The target is the arthropod protein spaetzle 3.

Target sequence: MTSYPSFSQSWRGRRSANETVAPRAAGRRTKRDDPIPAPPTIDKNSEHRVDSCESRMEIMTPFWAENSAKEVRVIVNTKNFPQAIRVEICTRPTTSYCSGNCLCEQKYTWYRLLAYDPDNDCKGIFIDWFLYPSCCACRCKP

Starting minibinder sequence: GKKSKAEKLLEEQLKQAVEEGDVEAAEEILEFWSKILVRKYREELKKMSPEEAQEFIDKQLEFLIKLLKDLKKKQQ

Co-folded model of the target and the binder:
């Protein structure tokens, strides 16, 4: 791809550079400068190594999103029942550690989230599938 | 008409955003909800001018729009 994916159709991504939230998705985010929450009990010497690709990480609790079929859903996220997701978005196509025959490539993962269909109240609450950017990986041609 | 379960959730989320002072989240929720209302009242809105349609939608959300305006004032 000549640009990073337009996941922003259901979440703010590269397409929504002029918007703080994607046109088809919104949610609460942590600031970029906030510390990344560490998994419990992980104590690694990871600060001495750098990722080969540049990315930003956010934890968000989406209010609404489009599912895999581009259907709009209102996501359950309240004080009593938050459904947080971790997103990681490539910020550059190359770095000094990922260039030449290599490019930084956006990877995605699925989240199962409890949601409502705003266009069909009879469905009640249900689980749906949402595709979100998960990491940025350096991929090279062999 | 009657608020759907999705709309009741959006209202709760918007009120929480306002309570927390999160103008960006509140604005995003209101914008999304306006689009839901446009689909919900599609047949009624077809009979209106663009100006009348906007006023109708704003009326459905007027209390929440006022809450957001009040929040913006406090942050200025």
């Amino acid at each position: 791809m000549t640009s990073y994916p337009s996941f922003s159709q259901s979440w703010r991504g590269r397409r929504s550079a002029n918007e703080t939230v994607a046109p088809r998705a919104a949610g609460r985010r942590t600031k970029r400068d906030d510390p990344i929450p560490a998994p419990p009990t992980i104590d690694k010497n990871s600060e001495h190594r750098v990722d080969s690709c540049e990315s930003r990480m956010e934890i968000m609790t989406p209010f609404w999103a489009e599912n895999s079929a581009k259907e709009v859903r209102v996501i359950v996220n309240t004080k009593n029942f938050p459904q947080a997701i971790r997103v990681e978005i490539c910020t550059r196509p190359t770095t000094s550690y990922c260039s030449g025959n290599c490019l930084c490539e956006q990877k995605y993962t699925w989240y199962r989230l409890l949601a409502y269909d705003p266009d069909n109240d009879c469905k009640g609450i249900f689980i749906d599938w949402f595709l979100y950017p998960s990491c940025c990986a350096c991929r090279c041609k062999p | 008409g009657k608020k759907s379960k999705a709309e009741k959730l959006l209202e709760e989320q918007l009120k929480q955003a306002v309570e927390e002072g999160d103008v960006e989240a509140a604005e995003e929720i209101l914008e999304f909800w306006s689009k839901i209302l446009v689909r919900k009242y599609r047949e009624e809105l077809k009979k209106m001018s663009p100006e009348e349609a906007q006023e109708f939608i704003d009326k459905q959300l007027e209390f929440l729009i006022k809450l957001l305006k009040d929040l913006k004032k406090k942050q200025q």

All structures and binding outcomes described here are computed predictions, and none has been measured experimentally.

## Mutant 1

Replacing arginine 39 with alanine in the binder's second helix is predicted to weaken binding greatly. Arg39 forms a salt bridge with Asp119 in a target loop, and the mutant has no reliable binding pose. Alanine has neither the charge nor the reach for this pairing, which probably anchors the helix. The starting design remains the parent sequence.

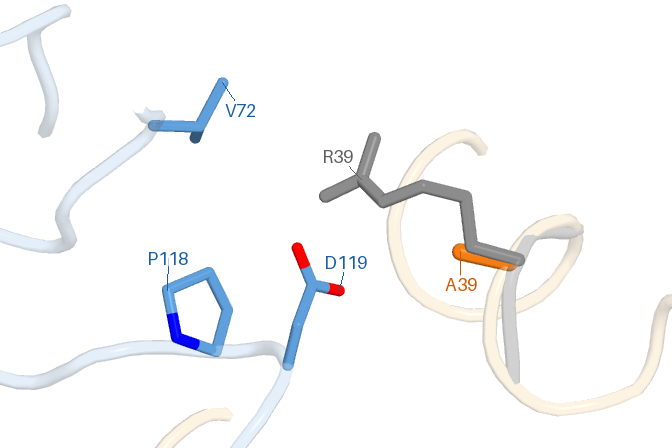
Arginine 39 to alanine, laid onto the parent pose near target Val72, Pro118 and Asp119, with the old side chain gray, the new one orange and target residues blue. Only one of the repeated predictions is pictured each time, with dashes for its possible hydrogen bonds; the text goes by what most predictions agree on, which may be fewer bonds.

## Mutant 2

The lysine 47 to glycine mutant, altered in a binder loop, is predicted to bind more avidly than the parent sequence. Neither residue makes steady target contact, so the effect is presumably indirect, perhaps through glycine's backbone freedom. The pose shifts: binder Gln16 gains packing against target Thr78, while binder Glu19 loses its salt bridge to target Lys79. This mutant becomes the parent sequence.

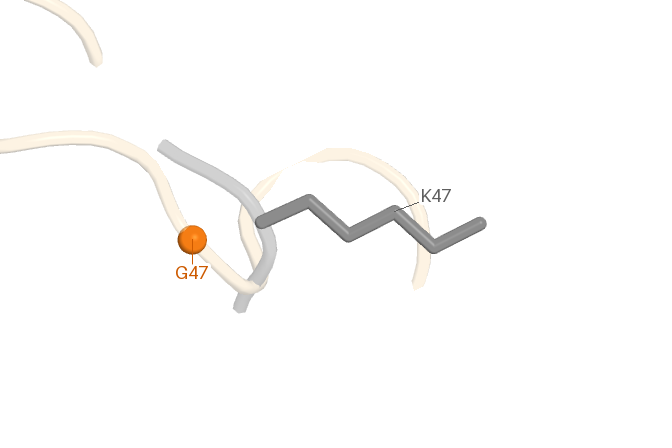
Lysine 47 to glycine, with the old binder laid onto the new pose and no target residue near enough to draw.

## Mutant 3

Changing alanine 6 to serine in the binder's first helix weakens the modelled interface. Ala6 rests against target Val74 and Pro118. Serine keeps these contacts and adds target Tyr116, while the pose shifts and binder Lys5 packs against target Asp121. Despite the added contacts, a hydroxyl may be poorly suited to this nonpolar patch. Ala6 is kept.

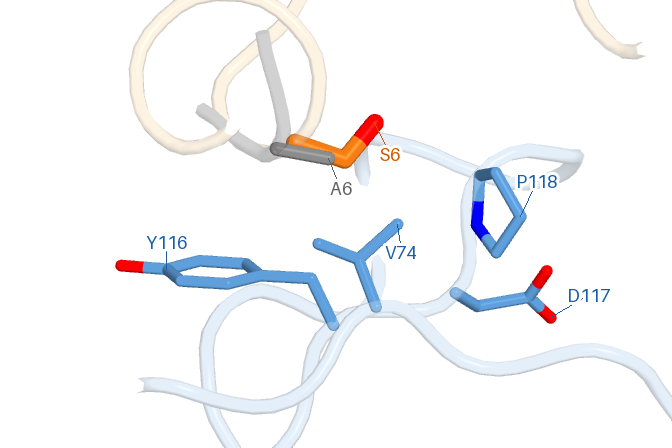
Alanine 6 to serine, with target Val74, Tyr116, Asp117 and Pro118.

## Mutant 4

With serine 4 to glutamate and glutamate 24 to aspartate in place, predicted binding falls sharply. In the parent, loop residue Ser4 lies against target Asp121, and Glu24 of the second helix pairs with target Arg12. The mutant yields no dependable pose. Glu4 might repel Asp121, and the shorter Asp24 might not reach Arg12, but their effects cannot be separated. Neither is retained.

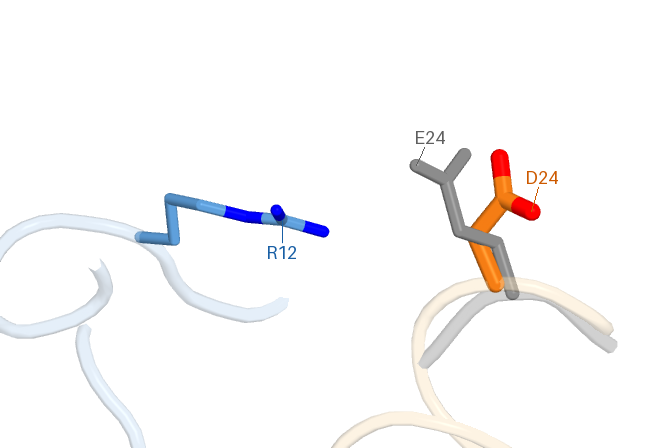
Glutamate 24 to aspartate, laid onto the parent pose beside target Arg12.

## Mutant 5

Once glutamine 13 is changed to serine in the first helix, the predicted interaction is severely undermined. Gln13 packs against target Phe63 and Asn77 and hydrogen bonds to the target backbone at Ile75 and Asn77. With serine, no convincing pose emerges, probably because so short a side chain cannot span the gap to these residues. The parent sequence stands.

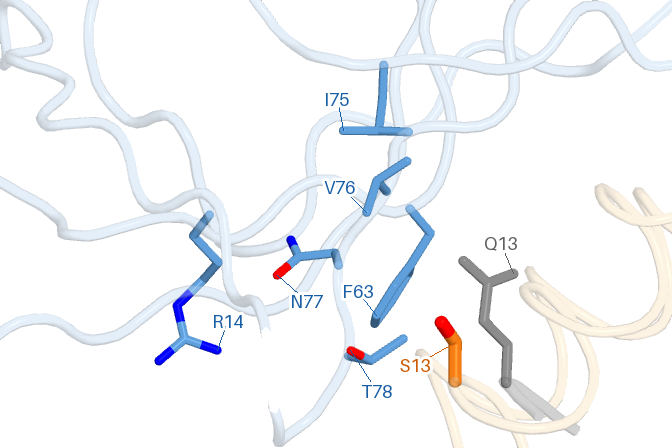
Glutamine 13 to serine, with target Arg14, Phe63, Ile75, Val76, Asn77 and Thr78.

## Mutant 6

Replacing alanine 25 with lysine in the second helix improves predicted binding. Ala25 contacts target Phe63, whereas lysine only grazes target Thr61. Binder Glu28 and Phe32 now meet Phe63, although Gln13 loses its hydrogen bond to the target's Asn77 backbone. The benefit may come from this repacking around the aromatic ring more than from lysine's own contact. Lys25 is carried forward.

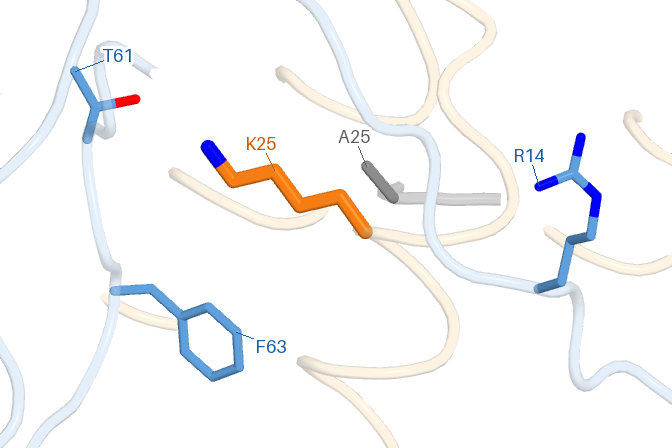
Alanine 25 to lysine, with target Arg14, Thr61 and Phe63.

## Mutant 7

The glutamate 24 to glutamine mutant is expected to bind about as well as the parent sequence. Binder Glu24 now lies against target Arg14, which glutamine only brushes. The negative charge thus appears dispensable in this pose, at least when side-chain length is preserved. The parent keeps Glu24.

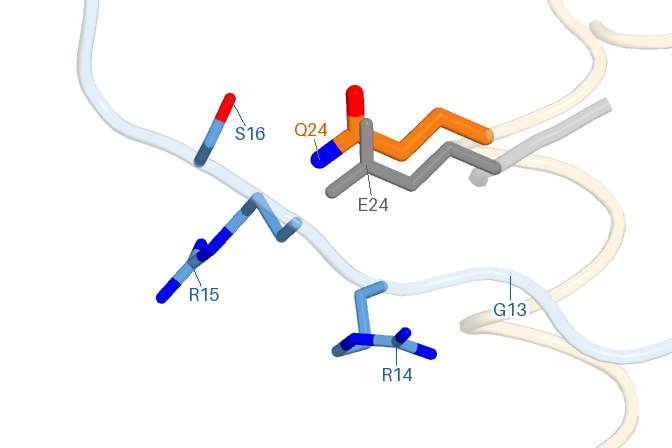
Glutamate 24 to glutamine, with target Gly13, Arg14, Arg15 and Ser16.

## Mutant 8

Changing lysine 72 to asparagine in the third helix weakens the computed interface. Lys72 makes glancing contact with target Trp11, and asparagine has no steady partner. So marginal a contact hardly explains the result, and asparagine's low helix propensity may contribute. Lys72 stays.

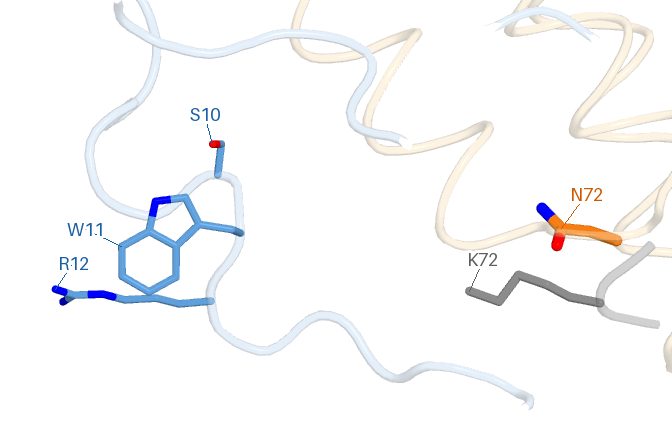
Lysine 72 to asparagine, with target Ser10, Trp11 and Arg12.

## Mutant 9

With isoleucine 36 to tryptophan in the second helix, predicted binding drops steeply. Ile36 packs against target Pro118. Tryptophan preserves that contact and adds a hydrogen bond to target Asp119, so the contacts do not account for the loss. The large ring may simply fit poorly against this loop. The replacement is discarded.

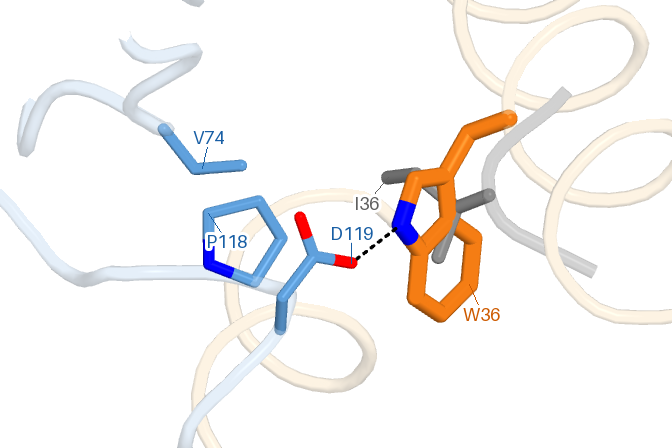
Isoleucine 36 to tryptophan, with target Val74, Pro118 and Asp119.

## Mutant 10

Once alanine 53 is changed to glutamate in the third helix, the predicted interaction remains much as in the parent sequence. The pose shifts, but neither residue contacts the target consistently, which may explain why a charge is tolerated here. The parent is unchanged.

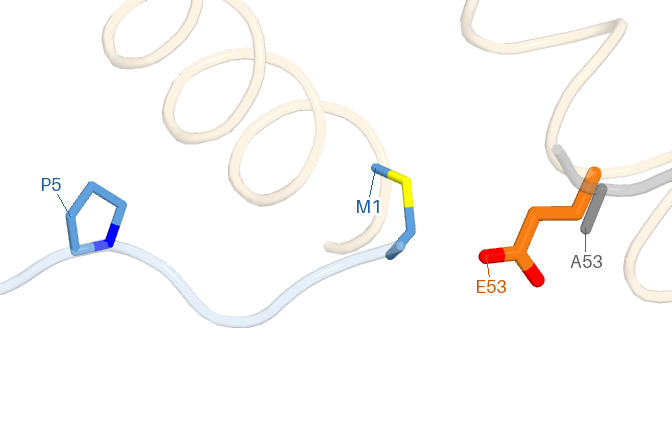
Alanine 53 to glutamate, with target Met1 and Pro5.

## Mutant 11

Replacing leucine 10 with serine and isoleucine 29 with leucine is predicted to weaken binding greatly. From the first helix, Leu10 covers target Phe63 and Val74, while Ile29 meets Phe63 from the second. The mutant has no reliable pose. Serine removes nonpolar surface and leucine alters side-chain shape, and either could disrupt this hydrophobic cluster. Both are rejected.

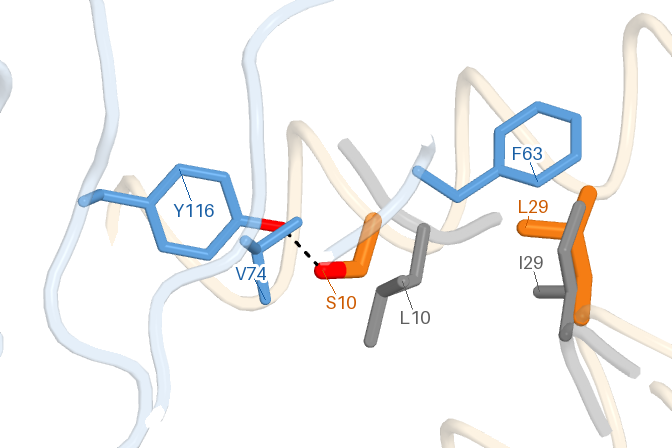
Leucine 10 to serine and isoleucine 29 to leucine, with target Phe63, Val74 and Tyr116.

## Mutant 12

The mutant combining leucine 9 to tryptophan and glutamate 28 to tyrosine is predicted to bind far less avidly than the parent sequence. Leu9, in the first helix, sits against target Val74, Val76 and Tyr116, and Glu28, in the second, against target Phe63. No dependable pose is found with the aromatic pair. Crowding is plausible at either site, and neither replacement is kept.

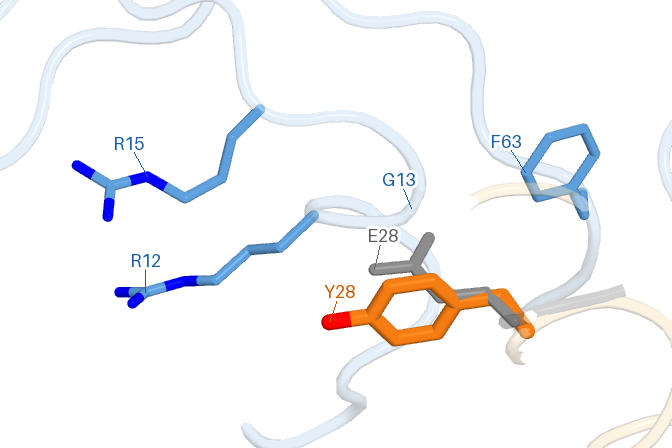
Glutamate 28 to tyrosine, with target Arg12, Gly13, Arg15 and Phe63.

## Mutant 13

Changing serine 4 to asparagine greatly weakens the modelled interface. Asparagine retains serine's contact with target Asp121 and adds a hydrogen bond to the target's Pro118 backbone. However, the pose shifts, and binder Lys5 loses its salt bridge to Asp121, while Leu9 and Gln16 lose their packing against target Tyr116 and Thr78, respectively. A larger residue here may displace the first helix, which would also fit mutant 4. Ser4 is kept.

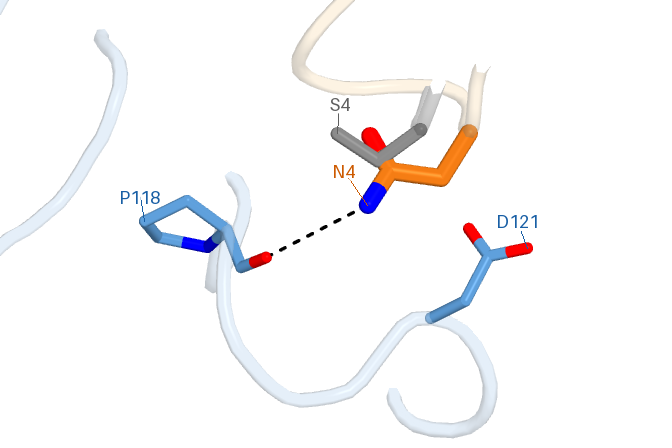
Serine 4 to asparagine, with target Pro118 and Asp121.

## Mutant 14

With glutamate 24 to aspartate and lysine 72 to tyrosine in place, predicted binding falls sharply. Binder Asp24 only skims target Arg14 and Arg15, where Glu24 packs against Arg14. Tyr72 turns lysine's faint contact with target Trp11 into packing and a backbone hydrogen bond. Elsewhere, binder Gln16 loses its contact with target Thr78 and its hydrogen bond to the Lys79 backbone, which may outweigh that gain. Asp24 also occurs in mutant 4 but is never tested alone, so its role is uncertain. The parent stands.

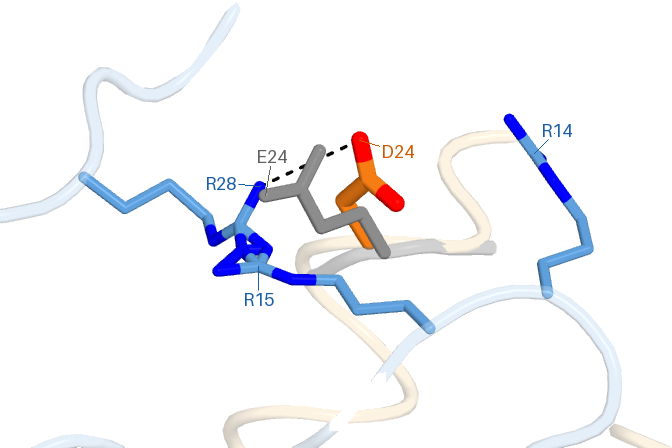
Glutamate 24 to aspartate, with the old binder laid onto the new pose near target Arg14, Arg15 and Arg28.

## Mutant 15

Once glutamine 13 to methionine and glutamine 16 to aspartate are introduced into the first helix, the predicted interaction is strengthened. Met13 keeps the packing against target Phe63 and Asn77 but gives up the hydrogen bond to the Ile75 backbone. Together with mutant 5, this suggests that reach matters more than polarity at position 13. Asp16 loses contact with target Thr78 but retains the packing and backbone hydrogen bond at Lys79, whose positive charge may suit it. Their separate contributions are unknown, and both enter the parent sequence.

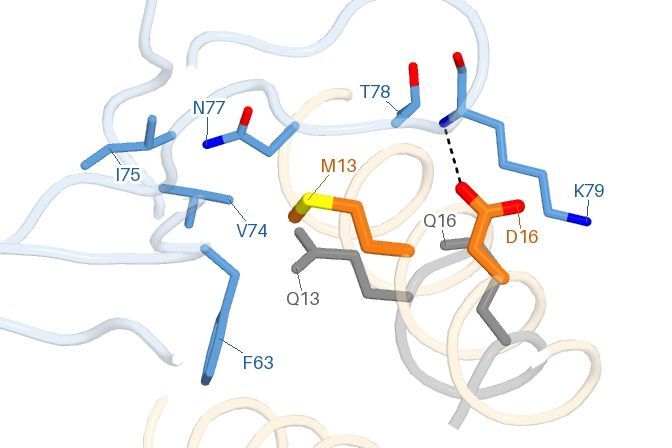
Glutamine 13 to methionine and glutamine 16 to aspartate, with target Phe63, Val74, Ile75, Asn77, Thr78 and Lys79.

## Mutant 16

Replacing lysine 5 with leucine and lysine 69 with methionine weakens predicted binding greatly. In the first helix, Leu5 keeps lysine's contact with target Tyr116 and backbone hydrogen bond to Asp121, and adds target Gly124 and Ile125, but cannot form the Asp121 salt bridge. The pose shifts: binder Ser4 leaves Asp121, and Ala6 trades target Val74 for Tyr116. Position 69, in the third helix, has no steady target contact in either form. The lost charge pair is a plausible cause, though it is not isolated. Neither replacement is retained.

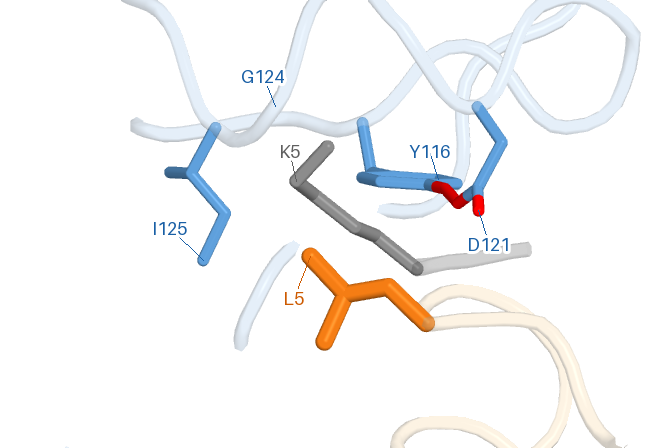
Lysine 5 to leucine, with target Tyr116, Asp121, Gly124 and Ile125.

## Resulting design

The best design is mutant 15, which carries Met13, Asp16, Lys25 and Gly47. It is predicted to bind far better than the starting design, with a confidently modelled interface.

Final sequence: GKKSKAEKLLEEMLKDAVEEGDVEKAEEILEFWSKILVRKYREELKGMSPEEAQEFIDKQLEFLIKLLKDLKKKQQ

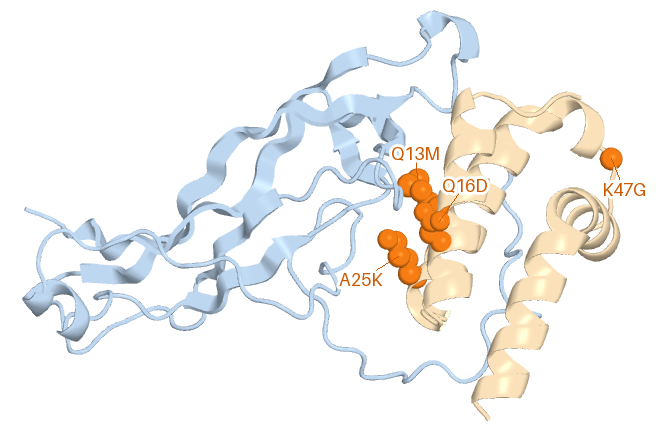
The final complex, with the target pale blue, the binder pale orange and side chains that differ from the start as orange spheres.

The predictions favor a binder whose first two helices cover the target's Phe63, Val74, Val76, Tyr116 and Pro118 with closely fitted nonpolar side chains. These are a small Ala6, aliphatic Leu9, Leu10, Ile29 and Ile36, aromatic Phe32, and a long residue such as methionine at 13. Around them, the modelled interface relies on complementary charges, with binder Lys5 at target Asp121, Arg39 at Asp119, and Asp16 and Glu19 at Lys79. Lysine at 25 and glycine at 47 are also favored, probably for indirect reasons.

The predictions argue against enlarging binder Ser4, placing a hydroxyl at 6, shortening the side chain at 13, removing Arg39, or introducing tryptophan at 36 or asparagine at 72. Added contacts alone are a poor guide, since several mutants gain a hydrogen bond yet are predicted to bind much more weakly.